Researcher: The target is cell division protein ZapA from Spirochaetales: MGKLKIEMLGTSFTIQANEDNEYLEKLLGYYKRITDDVNKIDSIKNPLQTAILSGIMICDELYKEKQAKVAMENGEYVPVENDMDTLEIERRTQNMIDKIDKVL

The starting minibinder is: NNAASAEEAEEALEIFSFSFKEIKKKAEEENKSEDDYISIAKQFRSLLYFFMRMKPGSQSIIMLIMLIELENFLEELIKKLEEVRAKQ

The predicted pose of the binder on its target:
């Protein structure tokens, strides 16, 4: 029976689970890394928003891992670097660079 | 391999975030001239080139949200630059 004291995002509480302490600490460490990344978004300043978005990011990773596993079992290739988000980021960033160049 | 790639993406995001905060701090200073705004715009353009070369990996959601912040900052920056030019 493991105990984990959680101190993050302005709150503190303890959980118990039928897992050892080392496993519980690994889960907390992983979640803290995700929340650290979300905290780099300047407009996200509410700890509840940080926690919710962190959960969504974990859901996204999980779904992508499940999709990659199914594709691999079917002998399909899933190119990770060709998603729509990458193209959108590049297009919008270039648009901003073009706007700056027009006023310099 | 994936762990090393994740660490590189995390480091790039930290550098970006710090750099953007510094640029925003400069833009919030009072009594800026046209040359001050041009300097900020050039720094922001360099930041945008850095952002465009970042590989999103598992951070694409964060980068898409940051795009909104970047676009809003640019709109305000251009507005302020145009206001200063109009006074001259």
């Amino acid at each position: 029976m493991g105990k984990l004291k959680i101190e993050m995002l302005g709150t503190s509480f303890t959980i118990q689970a039928n897992e050892d302490n080392e496993y519980l600490e690994k889960l907390l460490g992983y979640y803290k890394r995700i929340t650290d990344d979300v905290n780099k978004i300047d407009s996200i300043k509410n700890p509840l928003q940080t926690a919710i978005l962190s959960g969504i990011m974990i859901c996204d990773e999980l779904y992508k891992e499940k999709q990659a596993k199914v594709a691999m079992e079917n002998g399909e290739y899933v190119p990770v670097e060709n998603d729509m988000d990458t193209l959108e980021i590049e297009r919008r960033t270039q648009n901003m660079i073009d706007k700056i160049d027009k006023v310099l | 391999n994936n762990a090393a790639s994740a660490e590189e993406a995390e480091e790039a995001l930290e550098i970006f975030s710090f750099s953007f905060k510094e640029i925003k701090k400069k833009a919030e200073e009072e009594n800026k001239s046209e040359d001050d705004y041009i300097s900020i715009a050039k720094q922001f353009r360099s930041l945008l080139y850095f952002f465009m070369r970042m590989k999103p990996g598992s951070q694409s959601i964060i980068m898409l949200i940051m795009l909104i912040e970047l676009e809003n900052f640019l709109e305000e920056l251009i507005k302020k630059l145009e206001e200063v030019r109009a006074k001259q």

Modeller: The structures are predictions, and every effect on binding comes from computation rather than experiment.

Researcher: The first step changes the binder with Tyr49Leu and Ile65Val. Tyr49 touches target Ile97, while Ile65 meets target Ile41 and Leu53. What happens?

Modeller: The design ranks about the same, so the start remains the incumbent, the best so far. Leu49 still reaches Ile97, and the shorter Val65 keeps Ile41 but loses Leu53. Smaller hydrophobic residues seem adequate here.

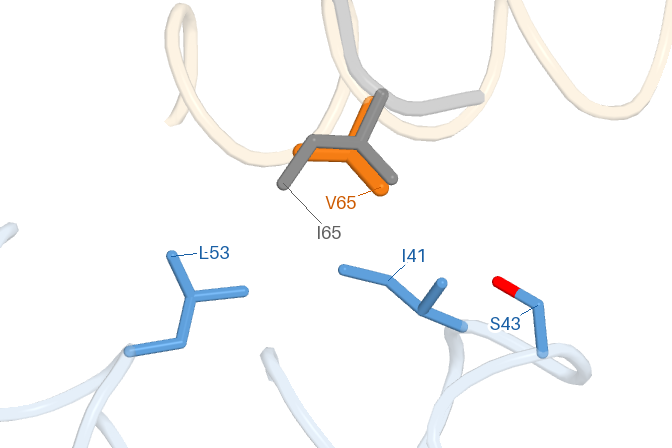
Ile65Val near target Ile41, Ser43 and Leu53, with the old side chain gray, the new one orange and the target blue. Throughout, dashed lines are the polar contacts of just the one model drawn; the description keeps to bonds found in a majority of the models.

Researcher: What about Glu10Ser and Glu14Ser? Glu10 sits near the like-charged target Asp37, and Glu14 forms a salt bridge with target Lys40.

Modeller: This ranks better and becomes the incumbent. Ser10 hydrogen-bonds to Asp37 and makes a backbone hydrogen bond with Lys40, to which Ser14 also bonds. Replacing repulsion with hydrogen bonding plausibly outweighs the lost salt bridge, though the credit belongs to the pair.

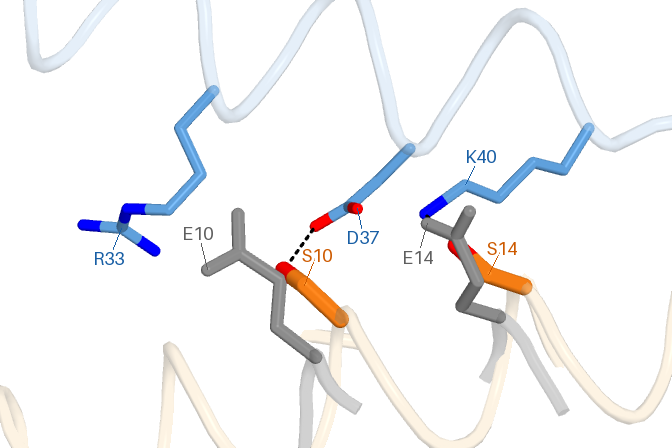
Glu10Ser and Glu14Ser with target Arg33, Asp37 and Lys40.

Researcher: Next come Ile38Asn and Met52His. Ile38 grazes target Leu104, and Met52 lies against target Glu90 and Thr93.

Modeller: The ranking hardly moves, and neither is kept. Asn38 is just as peripheral, and His52 retains both partners, which suggests this partly polar patch accepts a polar ring.

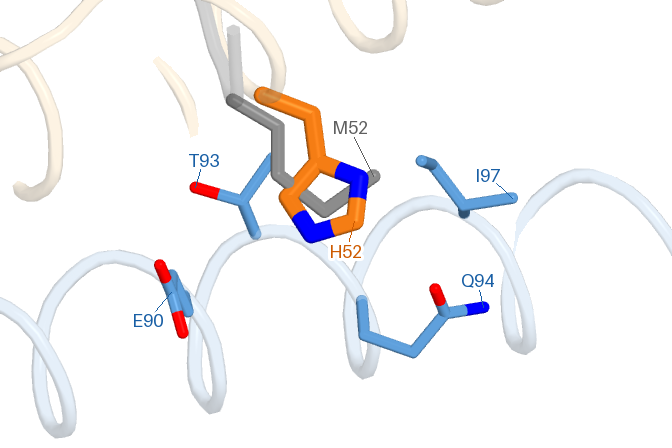
Met52His with target Glu90, Thr93, Gln94 and Ile97.

Researcher: And Phe51Glu with Leu74Asn? Phe51 covers target Ile89, while Leu74 rests on target Met96, Lys99 and Ile100.

Modeller: That ranks worse, so the incumbent stays. Glu51 leaves Ile89 and hydrogen-bonds to target Thr93, while Asn74 bonds to the Met96 backbone and loses Lys99. The new bonds probably fail to repay the lost hydrophobic cover.

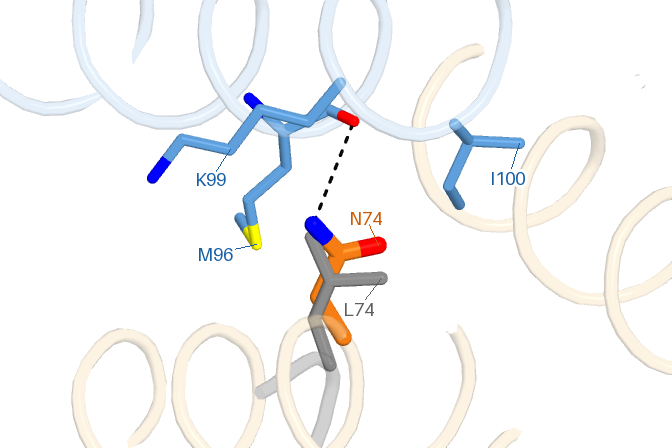
Leu74Asn with target Met96, Lys99 and Ile100.

Researcher: How do Tyr49Arg and Leu67Ile fare? Tyr49 contacts target Ile97, and Leu67 contacts target Ile89 and Arg92.

Modeller: They rank level with the incumbent and are dropped. Ile67 keeps both partners, while Arg49 only brushes Ile97. Having also accepted leucine, position 49 looks undemanding.

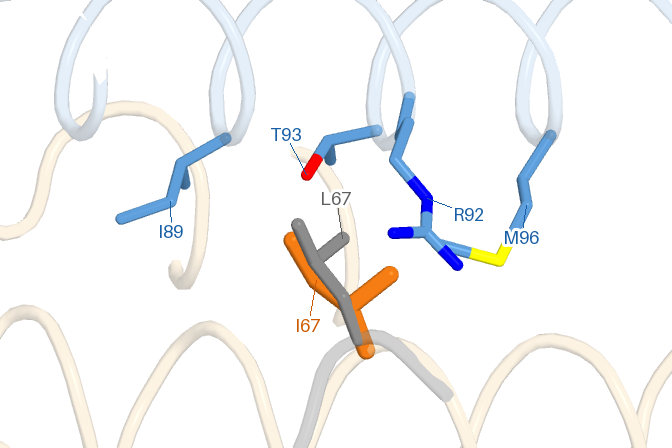
Leu67Ile with target Ile89, Arg92, Thr93 and Met96.

Researcher: Take Lys42Asn and Arg45Leu. Lys42 leans on target Leu104. Arg45 lies along target Ile97 and Ile100 and forms a salt bridge with target Asp101.

Modeller: There is no real change in rank, and the incumbent stands. Asn42 scarcely reaches Leu104. Leu45 gives up the salt bridge but holds both isoleucines, so arginine's hydrocarbon stem may matter more here than its charge.

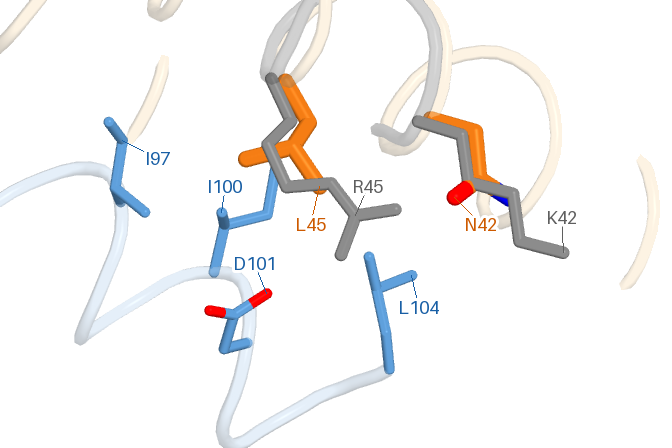
Arg45Leu and Lys42Asn with target Ile97, Ile100, Asp101 and Leu104.

Researcher: What of Ser10Trp and Arg85Ile? Ser10 hydrogen-bonds to target Asp37 and Lys40, and Arg85 to the backbone of target Val103.

Modeller: The pair ranks worse and is discarded. Trp10 makes only glancing contact, Ile85 has no steady partner, and binder Ile78 loses Val103. Hydrogen bonds vanish at both sites, and either loss could be responsible.

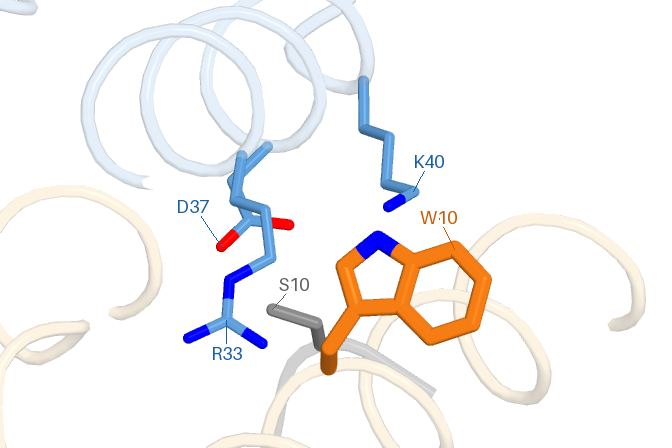
Ser10Trp with target Arg33, Asp37 and Lys40.

Researcher: Now Leu13Ser and Ala41Gly. Leu13 sits against target Asp37, while Ala41 just skims target Ile100 and Leu104.

Modeller: This ranks far worse, leaving the incumbent in place. Ser13 merely grazes target Lys40, and binder Ser10 loses its bond to Asp37. Leucine may brace that polar cluster, but glycine could also destabilize the binder's second helix.

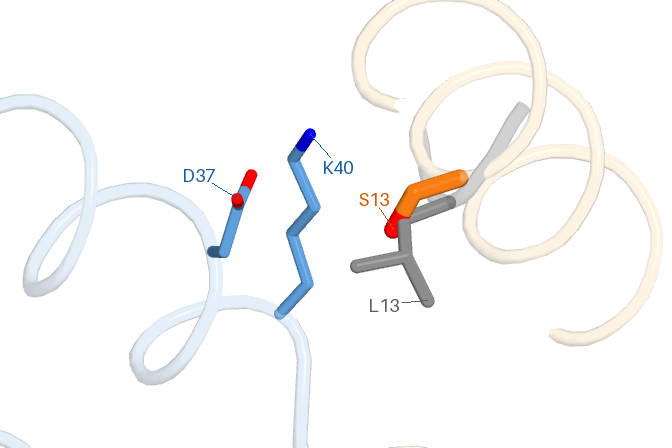
Leu13Ser with target Asp37 and Lys40.

Researcher: And Ser60Ala with Leu64Tyr? Ser60 hydrogen-bonds to target Asp85, and Leu64 touches target Ile89.

Modeller: The result ranks better, making it the new incumbent. Ala60 still touches Asp85, but Tyr64 now supplies the hydrogen bond and spreads across target Asp85, Glu88 and Ile89. A ring tipped with a hydroxyl plausibly suits this mixed acidic and hydrophobic surface, although neither change appears alone.

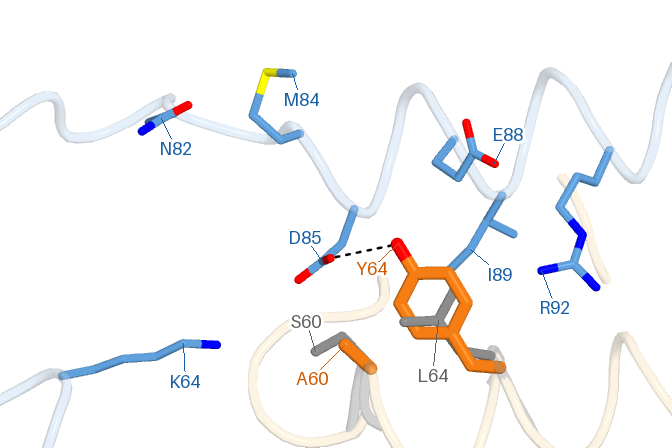
Leu64Tyr and Ser60Ala with target residues including Asp85, Glu88 and Ile89.

Researcher: Then Ala60Val and Leu74Phe. Ala60 touches target Asp85, and Leu74 meets target Met96, Lys99 and Ile100.

Modeller: They rank much like the incumbent and are not adopted. Both keep their partners, though binder Pro56 loses target Asp85 and Ile89. Extra hydrophobic bulk seems to fit without adding anything.

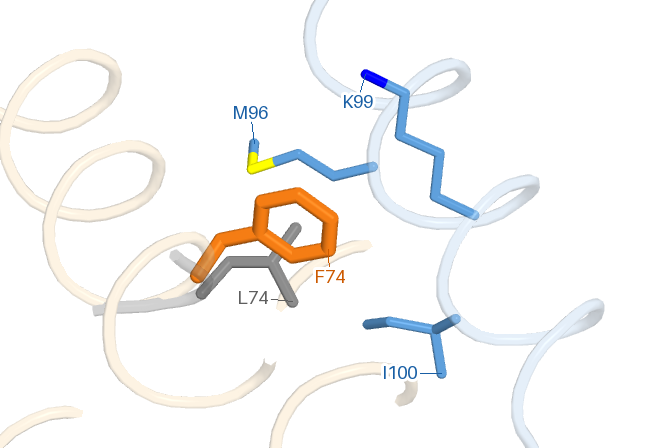
Leu74Phe with target Met96, Lys99 and Ile100.

Researcher: What follows from Ser10Glu and Ile62Val? Ser10 bonds to target Asp37 and Lys40, while Ile62 nestles among target Asp37, Val38, Ile41 and Met57.

Modeller: A design that ranks worse, so the incumbent holds. Glu10 trades the serine's bonds for a salt bridge with target Arg33, and Val62 no longer reaches Val38. Poorer polar pairing, a less completely filled pocket, or both could explain it.

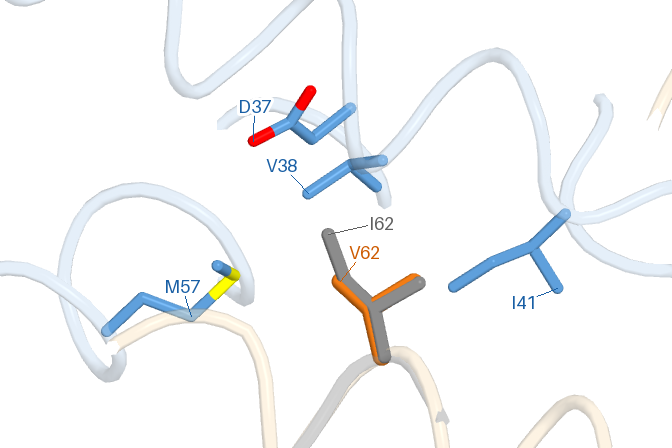
Ile62Val with target Asp37, Val38, Ile41 and Met57.

Researcher: Consider Leu13Val and Ser58Thr. Leu13 contacts target Asp37, and Ser58, in a loop, lightly touches target Met57 and Glu61.

Modeller: These rank far worse and are set aside. The binder shifts, with Val13 meeting target Ile41 and Thr58 finding no steady partner. Binder Ser10, Ser14 and Ser17 all lose their bonds with target Lys40. Valine, shorter and branched near the backbone, may seat the first helix differently, though the loop change could contribute.

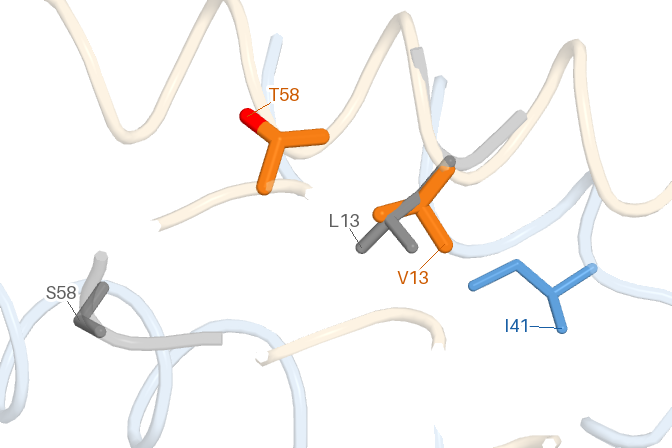
Leu13Val and Ser58Thr with target Ile41, the old binder laid onto the new pose.

Researcher: How about Leu13Glu with Ala60Val? Leu13 rests on target Asp37, and Ala60 on target Asp85.

Modeller: The ranking is far worse, and the incumbent is retained. Glu13 puts a negative charge beside Asp37, the pose moves, and Val60 makes only faint contacts. Since Val60 is tolerated alongside Phe74, the glutamate is the likelier cause.

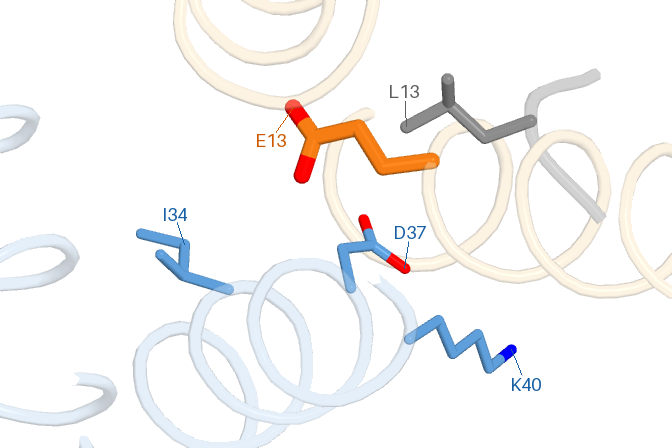
Leu13Glu with target Ile34, Asp37 and Lys40.

Researcher: Next are Tyr64Asp and Leu81Phe. Tyr64 bonds to target Asp85 and covers target Glu88 and Ile89, while Leu81 touches target Val103.

Modeller: Neither is kept, as the design ranks far worse. Phe81 holds on to Val103, but the binder is displaced and Asp64 only skims target Val80, Glu81 and Asn82. Losing the ring and bringing a carboxylate to an acidic patch is the more probable explanation.

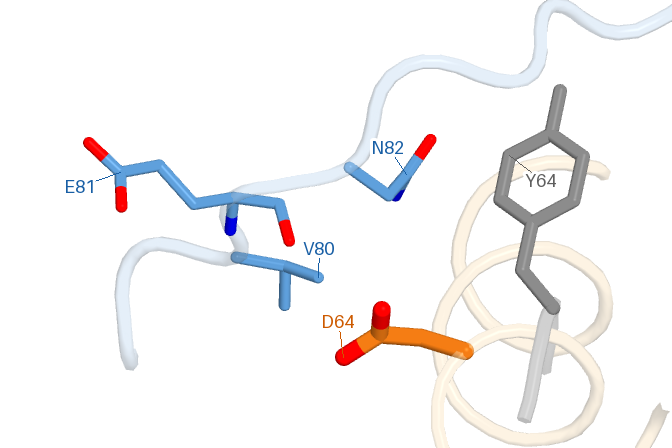
Tyr64Asp with target Val80, Glu81 and Asn82, the old binder laid onto the new pose.

Researcher: And Phe44Leu with Leu74Phe? Both original residues touch target Ile100, and Leu74 also meets target Met96 and Lys99.

Modeller: The rank is essentially unchanged, as is the incumbent. Both replacements preserve those contacts, although a few nearby ones slip. This patch apparently accepts either aromatic or aliphatic cover.

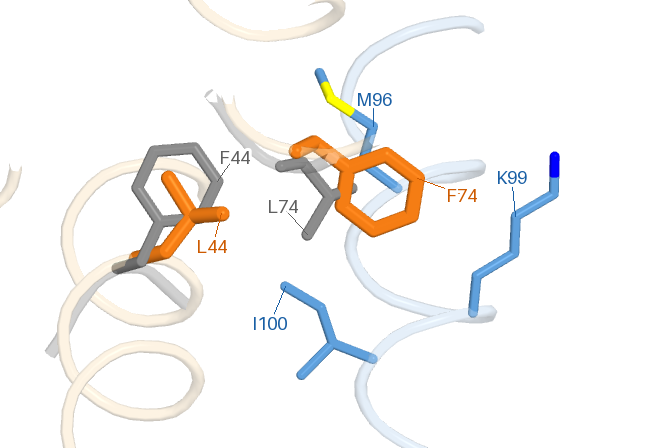
Leu74Phe and Phe44Leu with target Met96, Lys99 and Ile100.

Researcher: What do Met52Glu and Glu71Gln do? Met52 lies on target Glu90 and Thr93. Glu71 forms a salt bridge with target Arg92 and touches target Met96.

Modeller: They rank far worse and are rejected. The pose shifts, Glu52 keeps only Thr93, and Gln71 retains just a slight touch on its partners. Repulsion from Glu90 would fit, given that mostly neutral histidine is tolerated at 52, but the salt bridge disappears too.

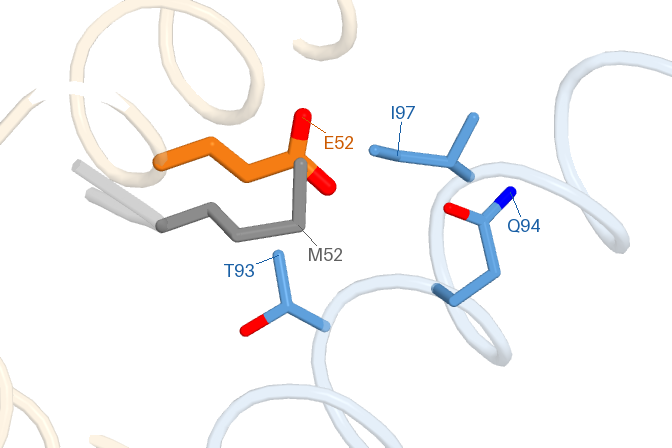
Met52Glu with target Thr93, Gln94 and Ile97, the old binder laid onto the new pose.

Researcher: Then Glu71Asp and Glu82Asp? Glu71 pairs with target Arg92 and touches target Met96, whereas Glu82 has no steady partner.

Modeller: This ranks on a par with the incumbent, which stays. Asp82 likewise makes no lasting contact, and Asp71 keeps Met96 without the salt bridge. That bridge therefore looks dispensable, pointing toward Glu52 in the previous step, though aspartate preserves a charge that glutamine removes.

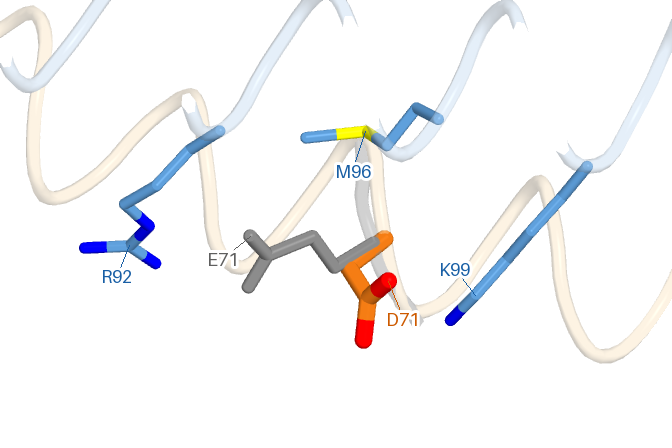
Glu71Asp with target Arg92, Met96 and Lys99.

Researcher: Take Ile62Asp and Arg85Gly. Ile62 fits among target Asp37, Val38, Ile41 and Met57, and Arg85 bonds to the backbone of target Val103.

Modeller: The design ranks far worse and is not carried forward. Asp62 just brushes Met57, Gly85 has no steady contact, and binder Ser10 and Leu13 lose Asp37. A charge in a largely hydrophobic pocket beside an aspartate is probably costly, though the missing arginine may add to the damage.

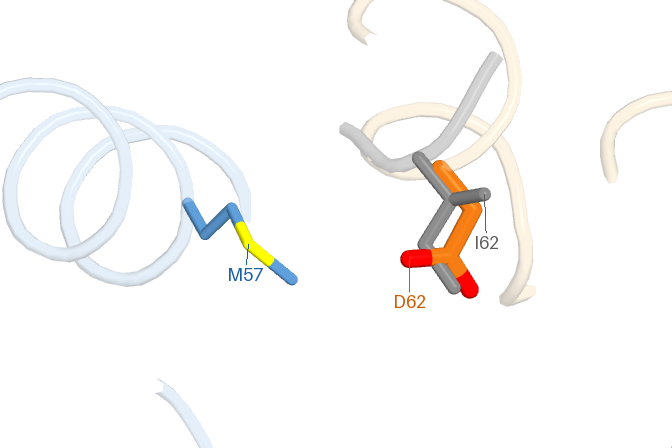
Ile62Asp with target Met57, the old binder laid onto the new pose.

Researcher: What about Leu13Ile and Ser17Met? Leu13 touches target Asp37, and Ser17 hydrogen-bonds to the backbone of target Lys40.

Modeller: The incumbent survives, since these rank far worse. Ile13 contacts Asp37 and Lys40, while Met17 rests on Lys40 without the hydrogen bond. Binder Met66 loses target Lys40 and Ile41, so the new shapes may disturb neighbouring packing, but the contacts do not fully explain so large a drop.

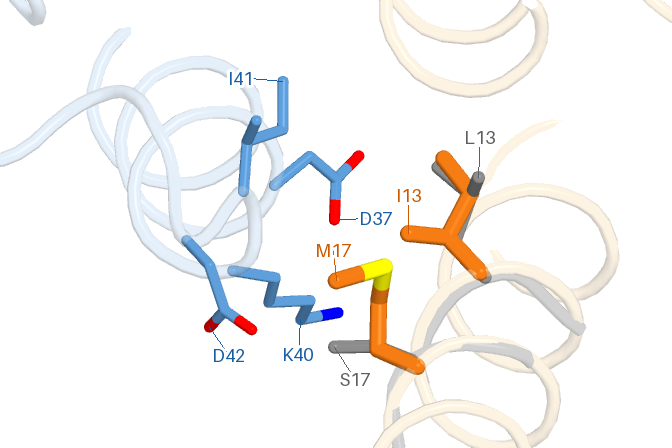
Leu13Ile and Ser17Met with target Asp37, Lys40, Ile41 and Asp42.

Researcher: Which design is best overall?

Modeller: The one carrying Glu10Ser, Glu14Ser, Ser60Ala and Leu64Tyr. It ranks far better than the start, and its interface is predicted with confidence. Its sequence is: NNAASAEEASEALSIFSFSFKEIKKKAEEENKSEDDYISIAKQFRSLLYFFMRMKPGSQAIIMYIMLIELENFLEELIKKLEEVRAKQ

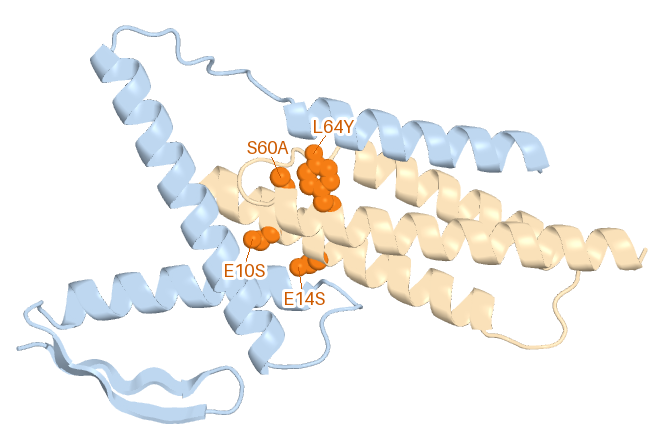
The final complex, with the target pale blue, the binder pale orange and the changed side chains as orange spheres.

Researcher: So what does this target want from a binder?

Modeller: Around target Asp37 and Lys40, the predictions favor small hydrogen-bonding residues, with serines at binder positions 10, 14 and 17. They favor keeping Leu13, since every step replacing it ranks far worse, albeit always with a second change. Isoleucine is preferred at 62, filling the pocket of target Val38, Ile41 and Met57.

Along the target helix from Asp85 to Val103, they favor tyrosine at binder position 64, paired with alanine at 60, and hydrophobic cover from positions 44, 51, 67 and 74. Binder Arg85 may help secure the far end. Positions 38, 42, 45 and 49 look more forgiving, and the salt bridges to target Arg92 and Asp101 seem optional.

The main thing to avoid is negative charge facing the target's acidic residues: designs introducing it at binder positions 10, 13, 52, 62 or 64 all rank worse. Trading hydrophobic cover for new hydrogen bonds at 51 and 74 is also disfavored.